# Mutating a nanobody against a Schistosoma fibronectin type-III domain

A histidine sits on one strand of the binding site, near a run of four isoleucines on another. The target is a fibronectin type-III domain-containing protein from Schistosoma, and the binder is a nanobody. All structures and outcomes here are model predictions, untested by experiment.

Target sequence: VKPPECSKPTAPSTPVNIKIIIIPPESPSSKSKLHITWQQPDDIPVTNFYIELKPSNSKTWQDVSADFTITEPDAILPTDNLQEFVSYEFRVIAENEAGKSLPSIPSNSIELGRYDQRKVMIGLNKSEFRGCLSIM

Starting nanobody: QVQLVEYGGGSVQAGGYLRLSCVASGSISSIYWMGWYRQAPGKERELVASIFRNGKTDYADSVKGRFTISRDNAKNTVYLQMNSLKPEDTAVYYCAAVGEEPGGIVYWGQGTQVTVSS

This is the structural model for those sequences.
Amino acid sequence: VKPPECSKPTAPSTPVNIKIIIIPPESPSSKSKLHITWQQPDDIPVTNFYIELKPSNSKTWQDVSADFTITEPDAILPTDNLQEFVSYEFRVIAENEAGKSLPSIPSNSIELGRYDQRKVMIGLNKSEFRGCLSIM
Amino acid sequence: QVQLVEYGGGSVQAGGYLRLSCVASGSISSIYWMGWYRQAPGKERELVASIFRNGKTDYADSVKGRFTISRDNAKNTVYLQMNSLKPEDTAVYYCAAVGEEPGGIVYWGQGTQVTVSS
């Protein structure tokens, strides 16, 4: 039996199972978005999350969530500042009043690609669509 | 291989309603995100409504309060309830889906015509 959470301040556990899915653009003139999800392995309260990214061949992580609050284990990220055909990795950090977790194990690499409008117009549902991401 | 088939298109008077459905079939293990797009003559295709597997939804401003997207995971089906239809809603409506694979492959249906007359 565990005590009430407010009487034993413990920093959150490290997030696990980072998953990234590319969501198609709203229109041909707009950019795709990323939906990133993760899990907390226990019930320790979390007040907010941070998401960092880096190009796969870089050592420097950049916080890409500084301008908004993330309180659920998912986020939708814009891709306006990401370069097409560059591989990126993501990681997540959880925080509560007791402190921050360690960063998660990085996600798999993802790479943005160009949208192929001809597949959309002719309905080639049987072939792969090279829209917002090339398969790496 | 995944196939998407749209149903429910047709002609209706302004102020009326239609319900579109999109049925997914094939060997996709899980559909993560589904959306309805539309393309009117002379315009770009635009996202109208979308829904994640967990039920989270989003709508274009032009249809908020009039259209409702929902899904039935047991039937691999997504619905678009279209109320208070206007002539400017006239378009070919397309269903799109993304699976759980990180590759970003988007599956598209062939489209269904919706015509709203004044």

Numbering is sequential along each chain rather than by an antibody scheme. Mutations are always in the binder, and each variant is compared with the template, the best design so far.

## CDR3 along the isoleucine strand

The first variant has alanine in place of Glu100, which forms a salt bridge with target Lys19, and phenylalanine in place of Gly103, which has no steady contact. Computed binding goes down sharply. In a shifted pose, Ala100 only grazes target Ile21 and Phe103 target Tyr115, probably poor compensation for the lost charge pair.

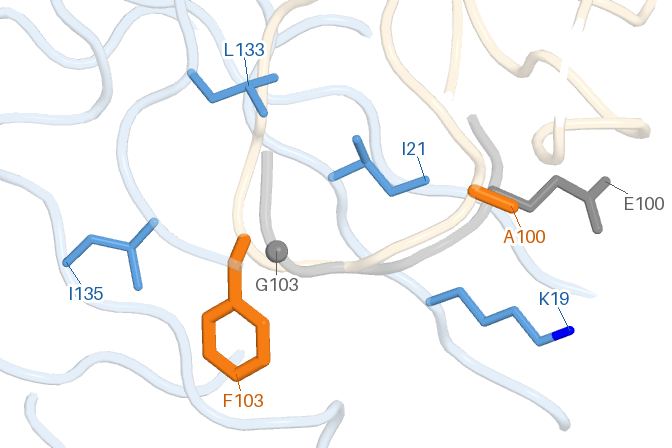
Ala100 and Phe103 near target Lys19 and Ile21, with old side chains gray, new ones orange and target residues blue. In every panel, a dashed line is a polar contact in that particular model; only those that persist from model to model count as bonds in the text.

Next, isoleucine in place of Pro102, which brushes target Ile20, accompanies arginine in place of Ile105, which has no lasting partner. The pair is computed to be highly unfavorable. No reliable pose emerges, so contacts offer no explanation.

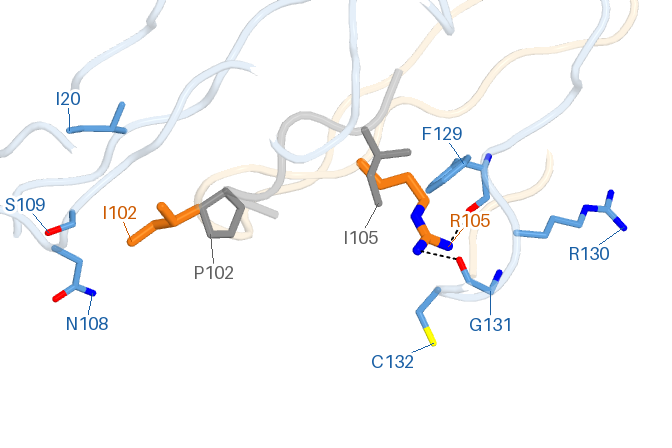
Ile102 and Arg105 with target Ile20, Asn108 and Phe129.

Tyrosine in place of the same Pro102 comes with arginine in place of Val106, which rests against target Pro24. This is expected to be a far weaker binder. Its placement is uncertain, though a charged side chain may suit the nonpolar proline ring poorly.

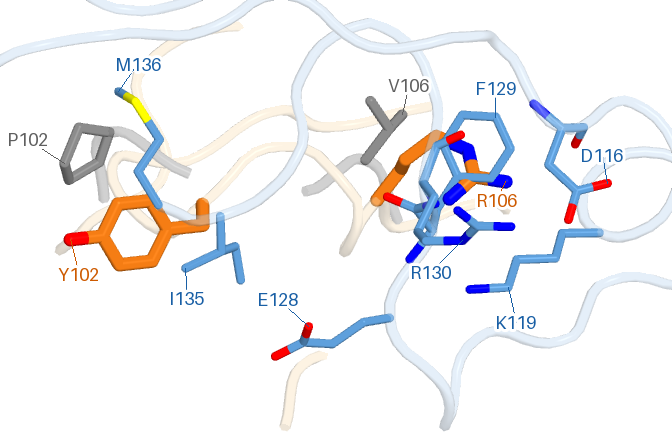
Tyr102 and Arg106, laid onto the template's pose, near target Asp116, Phe129 and Arg130.

## CDR1 and CDR3 around the target's His35 and Lys19

The binder's Tyr32 lies against target Ile21 and His35 and hydrogen-bonds to the histidine, while Val98 meets target Pro24. With phenylalanine in place of Tyr32 and isoleucine in place of Val98, computed binding falls steeply. The model cannot settle on a pose; the missing hydroxyl or the extra bulk at 98 could be responsible.

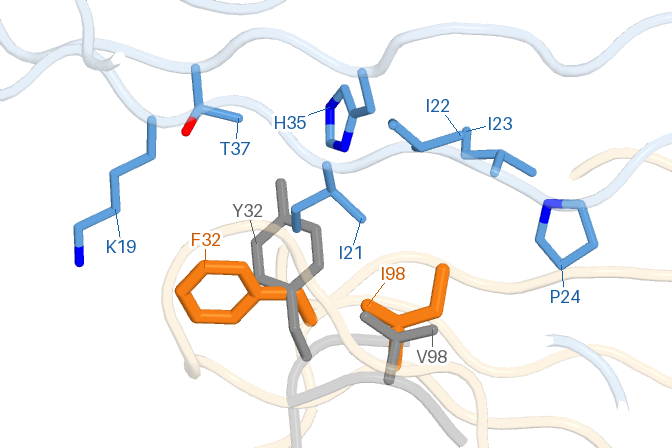
Phe32 and Ile98 with target Ile21, Pro24 and His35.

Another variant puts aspartate in place of Tyr32 and in place of Glu100, the partners of target His35 and Lys19. It is computed to be favorable and becomes the template. Asp32 still packs against target Ile21, while Asp100 only skims Lys19 and Ile21. Binder Asn54 gains a hydrogen bond to target Asp74, and binder Arg53 no longer crowds the like charge of Lys19. These indirect changes may explain the gain.

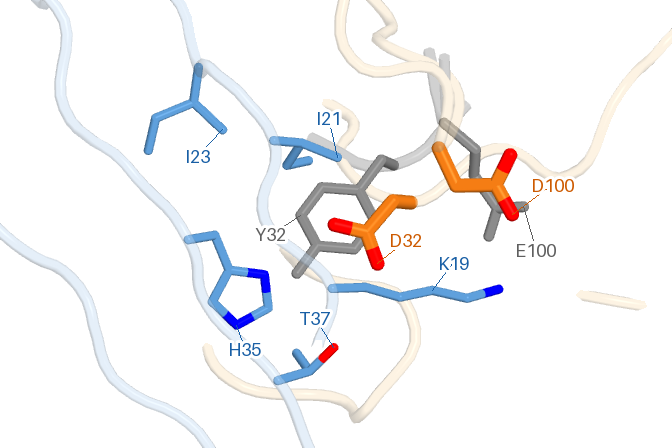
Asp32 and Asp100 with target Lys19, Ile21 and His35.

Serine in place of that lightly engaged Asp100 is paired with leucine in place of Glu101, which grazes target Ile21. Computed binding hardly moves, and the template stays. The pose shifts, with Ser100 brushing target Lys19 and Leu101 unengaged. Apparently neither original residue contributes much in this template.

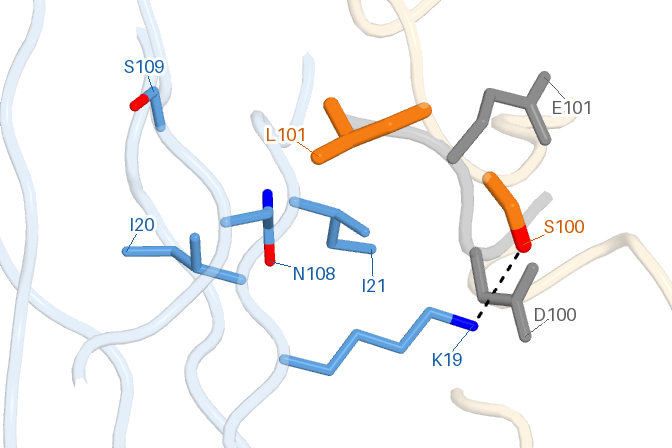
Ser100 and Leu101 with target Lys19, Ile20 and Ile21.

## CDR3 and the target's C-terminal region

The binder's Gly99 lightly touches target Ile21, and Tyr107 rests on target Leu133. Leucine in place of Gly99, with isoleucine in place of Tyr107, is computed to be neutral and is not kept. Leu99 still only grazes Ile21, and Ile107 loses contact. In the shifted pose, binder Asp100 pairs with target Lys19 and the Gly103 backbone hydrogen-bonds to target Ile20 and Ile22, perhaps offsetting the loss.

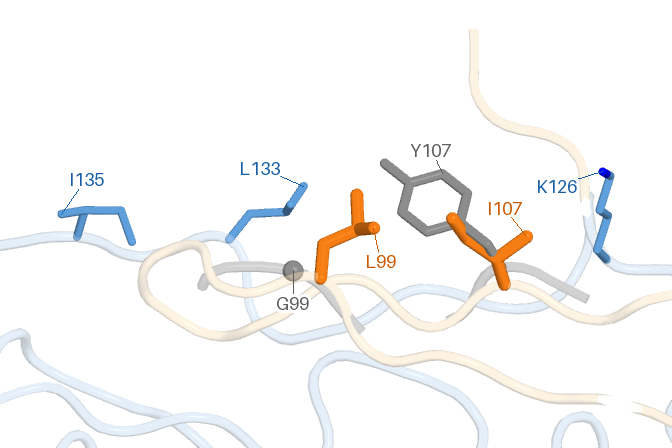
Leu99 and Ile107 with target Lys126, Leu133 and Ile135.

Glutamate in place of Pro102, which skims target Ile20, Ile22 and Asn108 through Ile110, joins aspartate in place of Gly103, which brushes target Tyr115. Expected binding is about the same, so neither is retained. The pose moves, leaving Glu102 free and Asp103 grazing target Ile20, Ser109, Ile110 and Tyr115. The acids seem tolerated but find no countercharge.

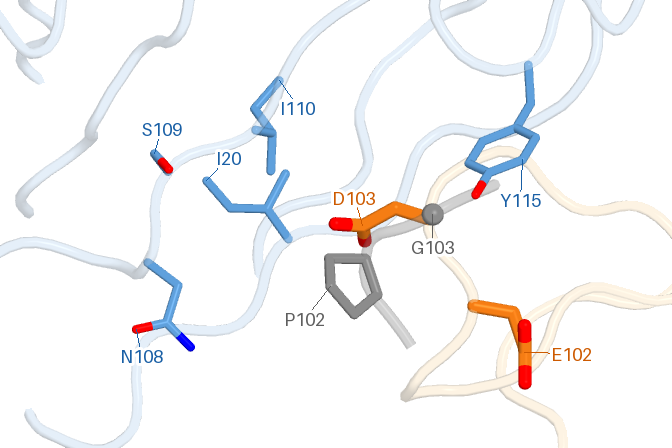
Glu102 and Asp103 with target Ile20, Ile110 and Tyr115.

In CDR2, Asp58 sits near the like charge of target Glu26, while CDR3's Ile105 now packs against target Tyr115. Proline in place of Asp58 and alanine in place of Ile105 leave computed binding level and the template unchanged. Pro58 has no steady partner, and Ala105 still reaches Tyr115. The shifted pose lets binder Lys56 pack against target Asp74 but returns binder Arg53 to target Lys19, possibly trading one repulsion for another.

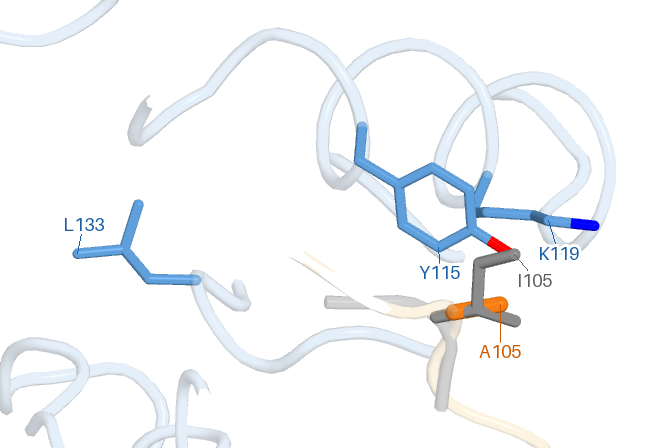
Ala105 with target Tyr115, Lys119 and Leu133.

Histidine in place of Asp100, loosely touching target Lys19 and Ile21, is combined with alanine in place of Tyr107, the partner of target Leu133. Computed binding goes down. As the pose shifts, His100 lies against Lys19 without a negative charge to offer, and Ala107 touches nothing steadily. Lost aromatic packing may go uncompensated here.

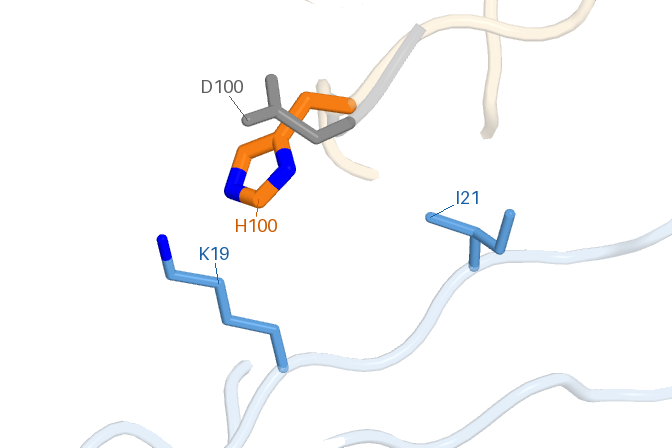
His100 with target Lys19 and Ile21.

## Nonpolar contacts around the target's Ile23 and Pro24

The binder's Trp33 covers target Ile23 and Pro24, and Ile105 meets target Tyr115. Glycine in place of Trp33, together with leucine in place of Ile105, is computed to be strongly unfavorable. No dependable pose is found. Removing the large indole is the likelier cause, since alanine is tolerated at 105, but no variant separates the two.

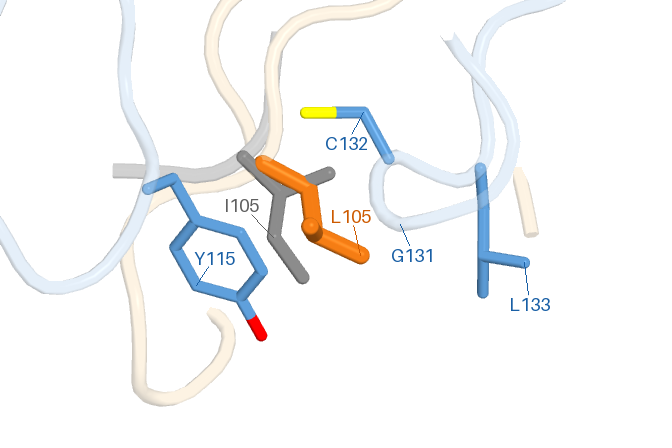
Leu105, laid onto the template's pose, with target Tyr115, Cys132 and Leu133.

Leucine goes in place of Phe52, which contacts target Ile23, His35 and Ile76, and in place of Val106, which contacts target Pro24. The result is expected to be a stronger binder and becomes the template. Leu52 keeps only His35, and Leu106 keeps Pro24. The pose shifts, binder Lys56 gains a salt bridge with target Glu72, and the Gly103 backbone bonds to target Ile20 and Ile22. The two leucines may together seat the loops better.

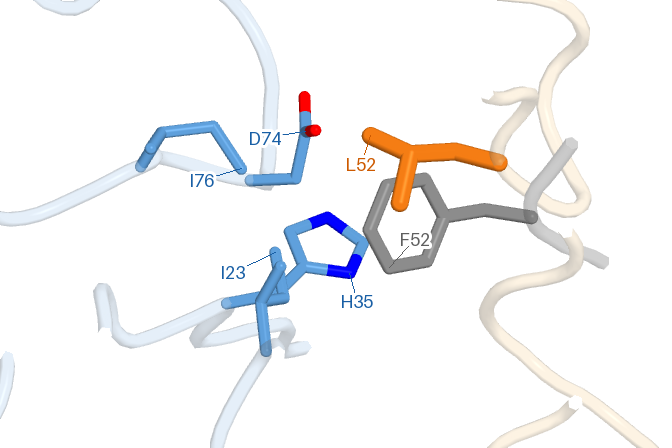
Leu52 with target Ile23, His35, Asp74 and Ile76.

## The target's strands from CDR1 to CDR3

In this template, Asp32 packs against target Ile21 and His35 and hydrogen-bonds to the histidine, while Pro102 rests on target Asn108. With leucine in place of Asp32 and methionine in place of Pro102, computed binding drops far. The pose is unresolved. Leucine cannot make that hydrogen bond, which may matter, though Met102 could also contribute.

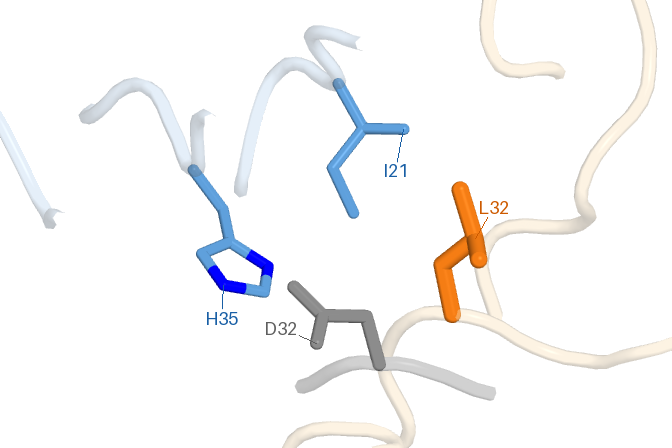
Leu32 with target Ile21 and His35.

Glutamate in place of Asp100, now salt-bridged to target Lys19, comes with proline in place of Gly103, whose backbone bonds to target Ile20 and Ile22. Computed binding goes up, making this the template. Glu100 keeps the bridge and adds packing on target Ile21. Pro103 retains the Ile22 bond and packs against target Ile21, Ile110 and Tyr115. In the adjusted pose, binder Leu52 reaches target Ile76, and Pro102 moves from target Asn108 to Tyr115. Proline lacks a backbone NH, but its nonpolar ring plausibly repays the lost Ile20 bond and stiffens the loop.

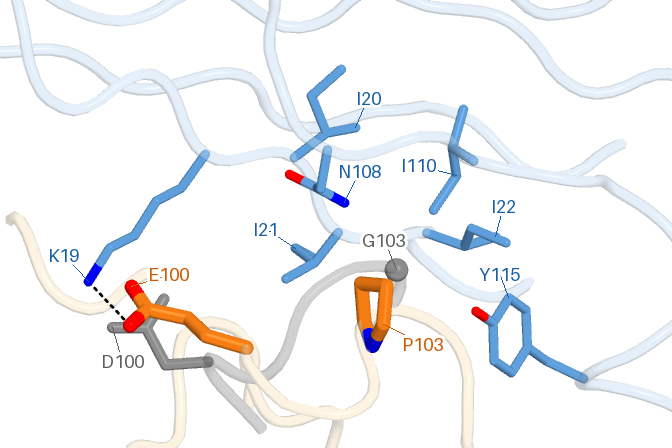
Glu100 and Pro103 with target Lys19, Ile21, Ile22, Ile110 and Tyr115.

Asparagine in place of Asp32, which contacts target Ile21 and bonds to His35, is paired with methionine in place of Val98, which touches target Ile21 and Pro24. A much weaker binder is expected. Asn32 preserves both interactions, while Met98 exchanges Ile21 for Ile22. The pose shifts, separating binder Leu52, Lys56 and Glu100 from their respective partners, target Ile76, Glu72 and Lys19. The longer methionine may displace the binder, or the charge at 32 may matter.

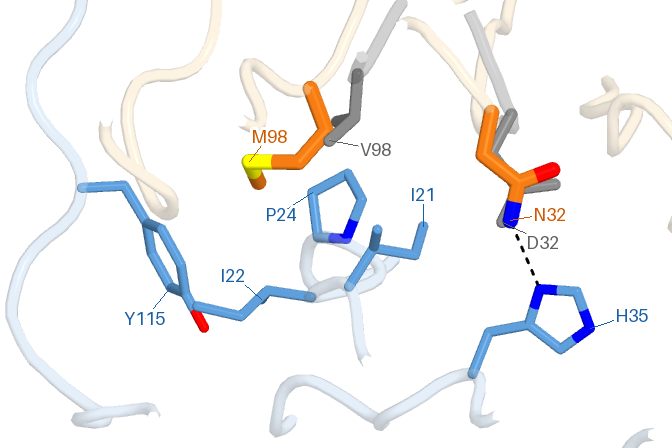
Asn32 and Met98 with target Ile21, Ile22, Pro24 and His35.

Histidine in place of Asn54, which hydrogen-bonds to target Asp74, accompanies methionine in place of Glu100, which engages target Lys19 and Ile21. The combination is computed to be very unfavorable. His54 keeps the bond, and Met100 packs against target Lys19, Ile21 and Thr37 without a salt bridge. In the altered pose, binder Lys56 loses its bridges to target Glu72 and Asp74, and Pro102 leaves target Tyr115. Added packing seemingly cannot replace these charge pairs.

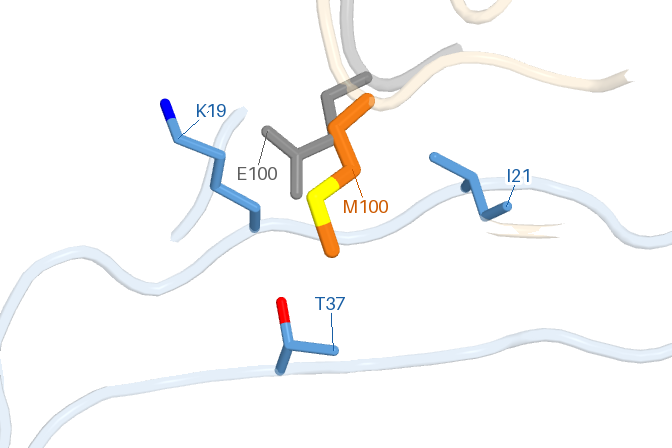
Met100 with target Lys19, Ile21 and Thr37.

## What the target wants from a binder

The best design carries Asp32, Leu52, Pro103 and Leu106, with Glu100 restored. Its interface is confidently modelled, and it is expected to be a far stronger binder than the start.

Final nanobody: QVQLVEYGGGSVQAGGYLRLSCVASGSISSIDWMGWYRQAPGKERELVASILRNGKTDYADSVKGRFTISRDNAKNTVYLQMNSLKPEDTAVYYCAAVGEEPPGILYWGQGTQVTVSS

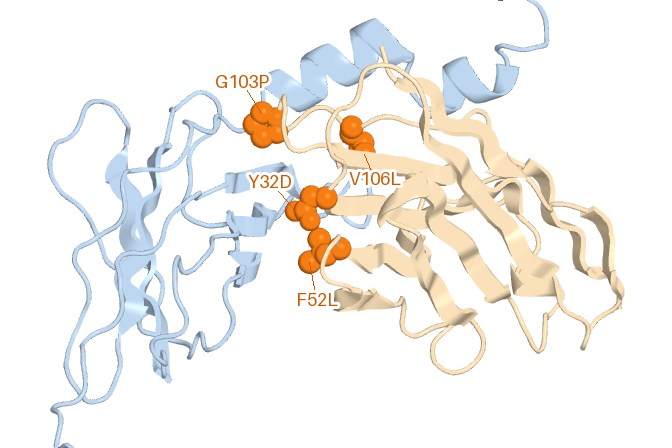
The final complex, with target pale blue, binder pale orange and side chains that differ from the start as orange spheres.

The predictions favor a nonpolar center over the target's isoleucine strand and Pro24, supplied by binder Trp33, Val98 and Leu106, with Leu52 against target His35 and Ile76. Binder Pro102, Pro103 and Ile105 cover target Tyr115. Around this center, they favor aspartate at 32 for target His35, glutamate at 100 for target Lys19, and Asn54 and Lys56 for the target's acidic Asp74 and Glu72. Unmutated framework residues Tyr37, Glu44 and Leu47 hold the target's loop from Pro25 to Pro28.

The predictions argue against removing Trp33, enlarging Val98, placing arginine at 105 or 106, putting phenylalanine, leucine or asparagine at 32, using large hydrophobic residues at 102, and giving up an established salt bridge at 100. Because every mutation comes with a partner, these preferences remain inferences from pairs.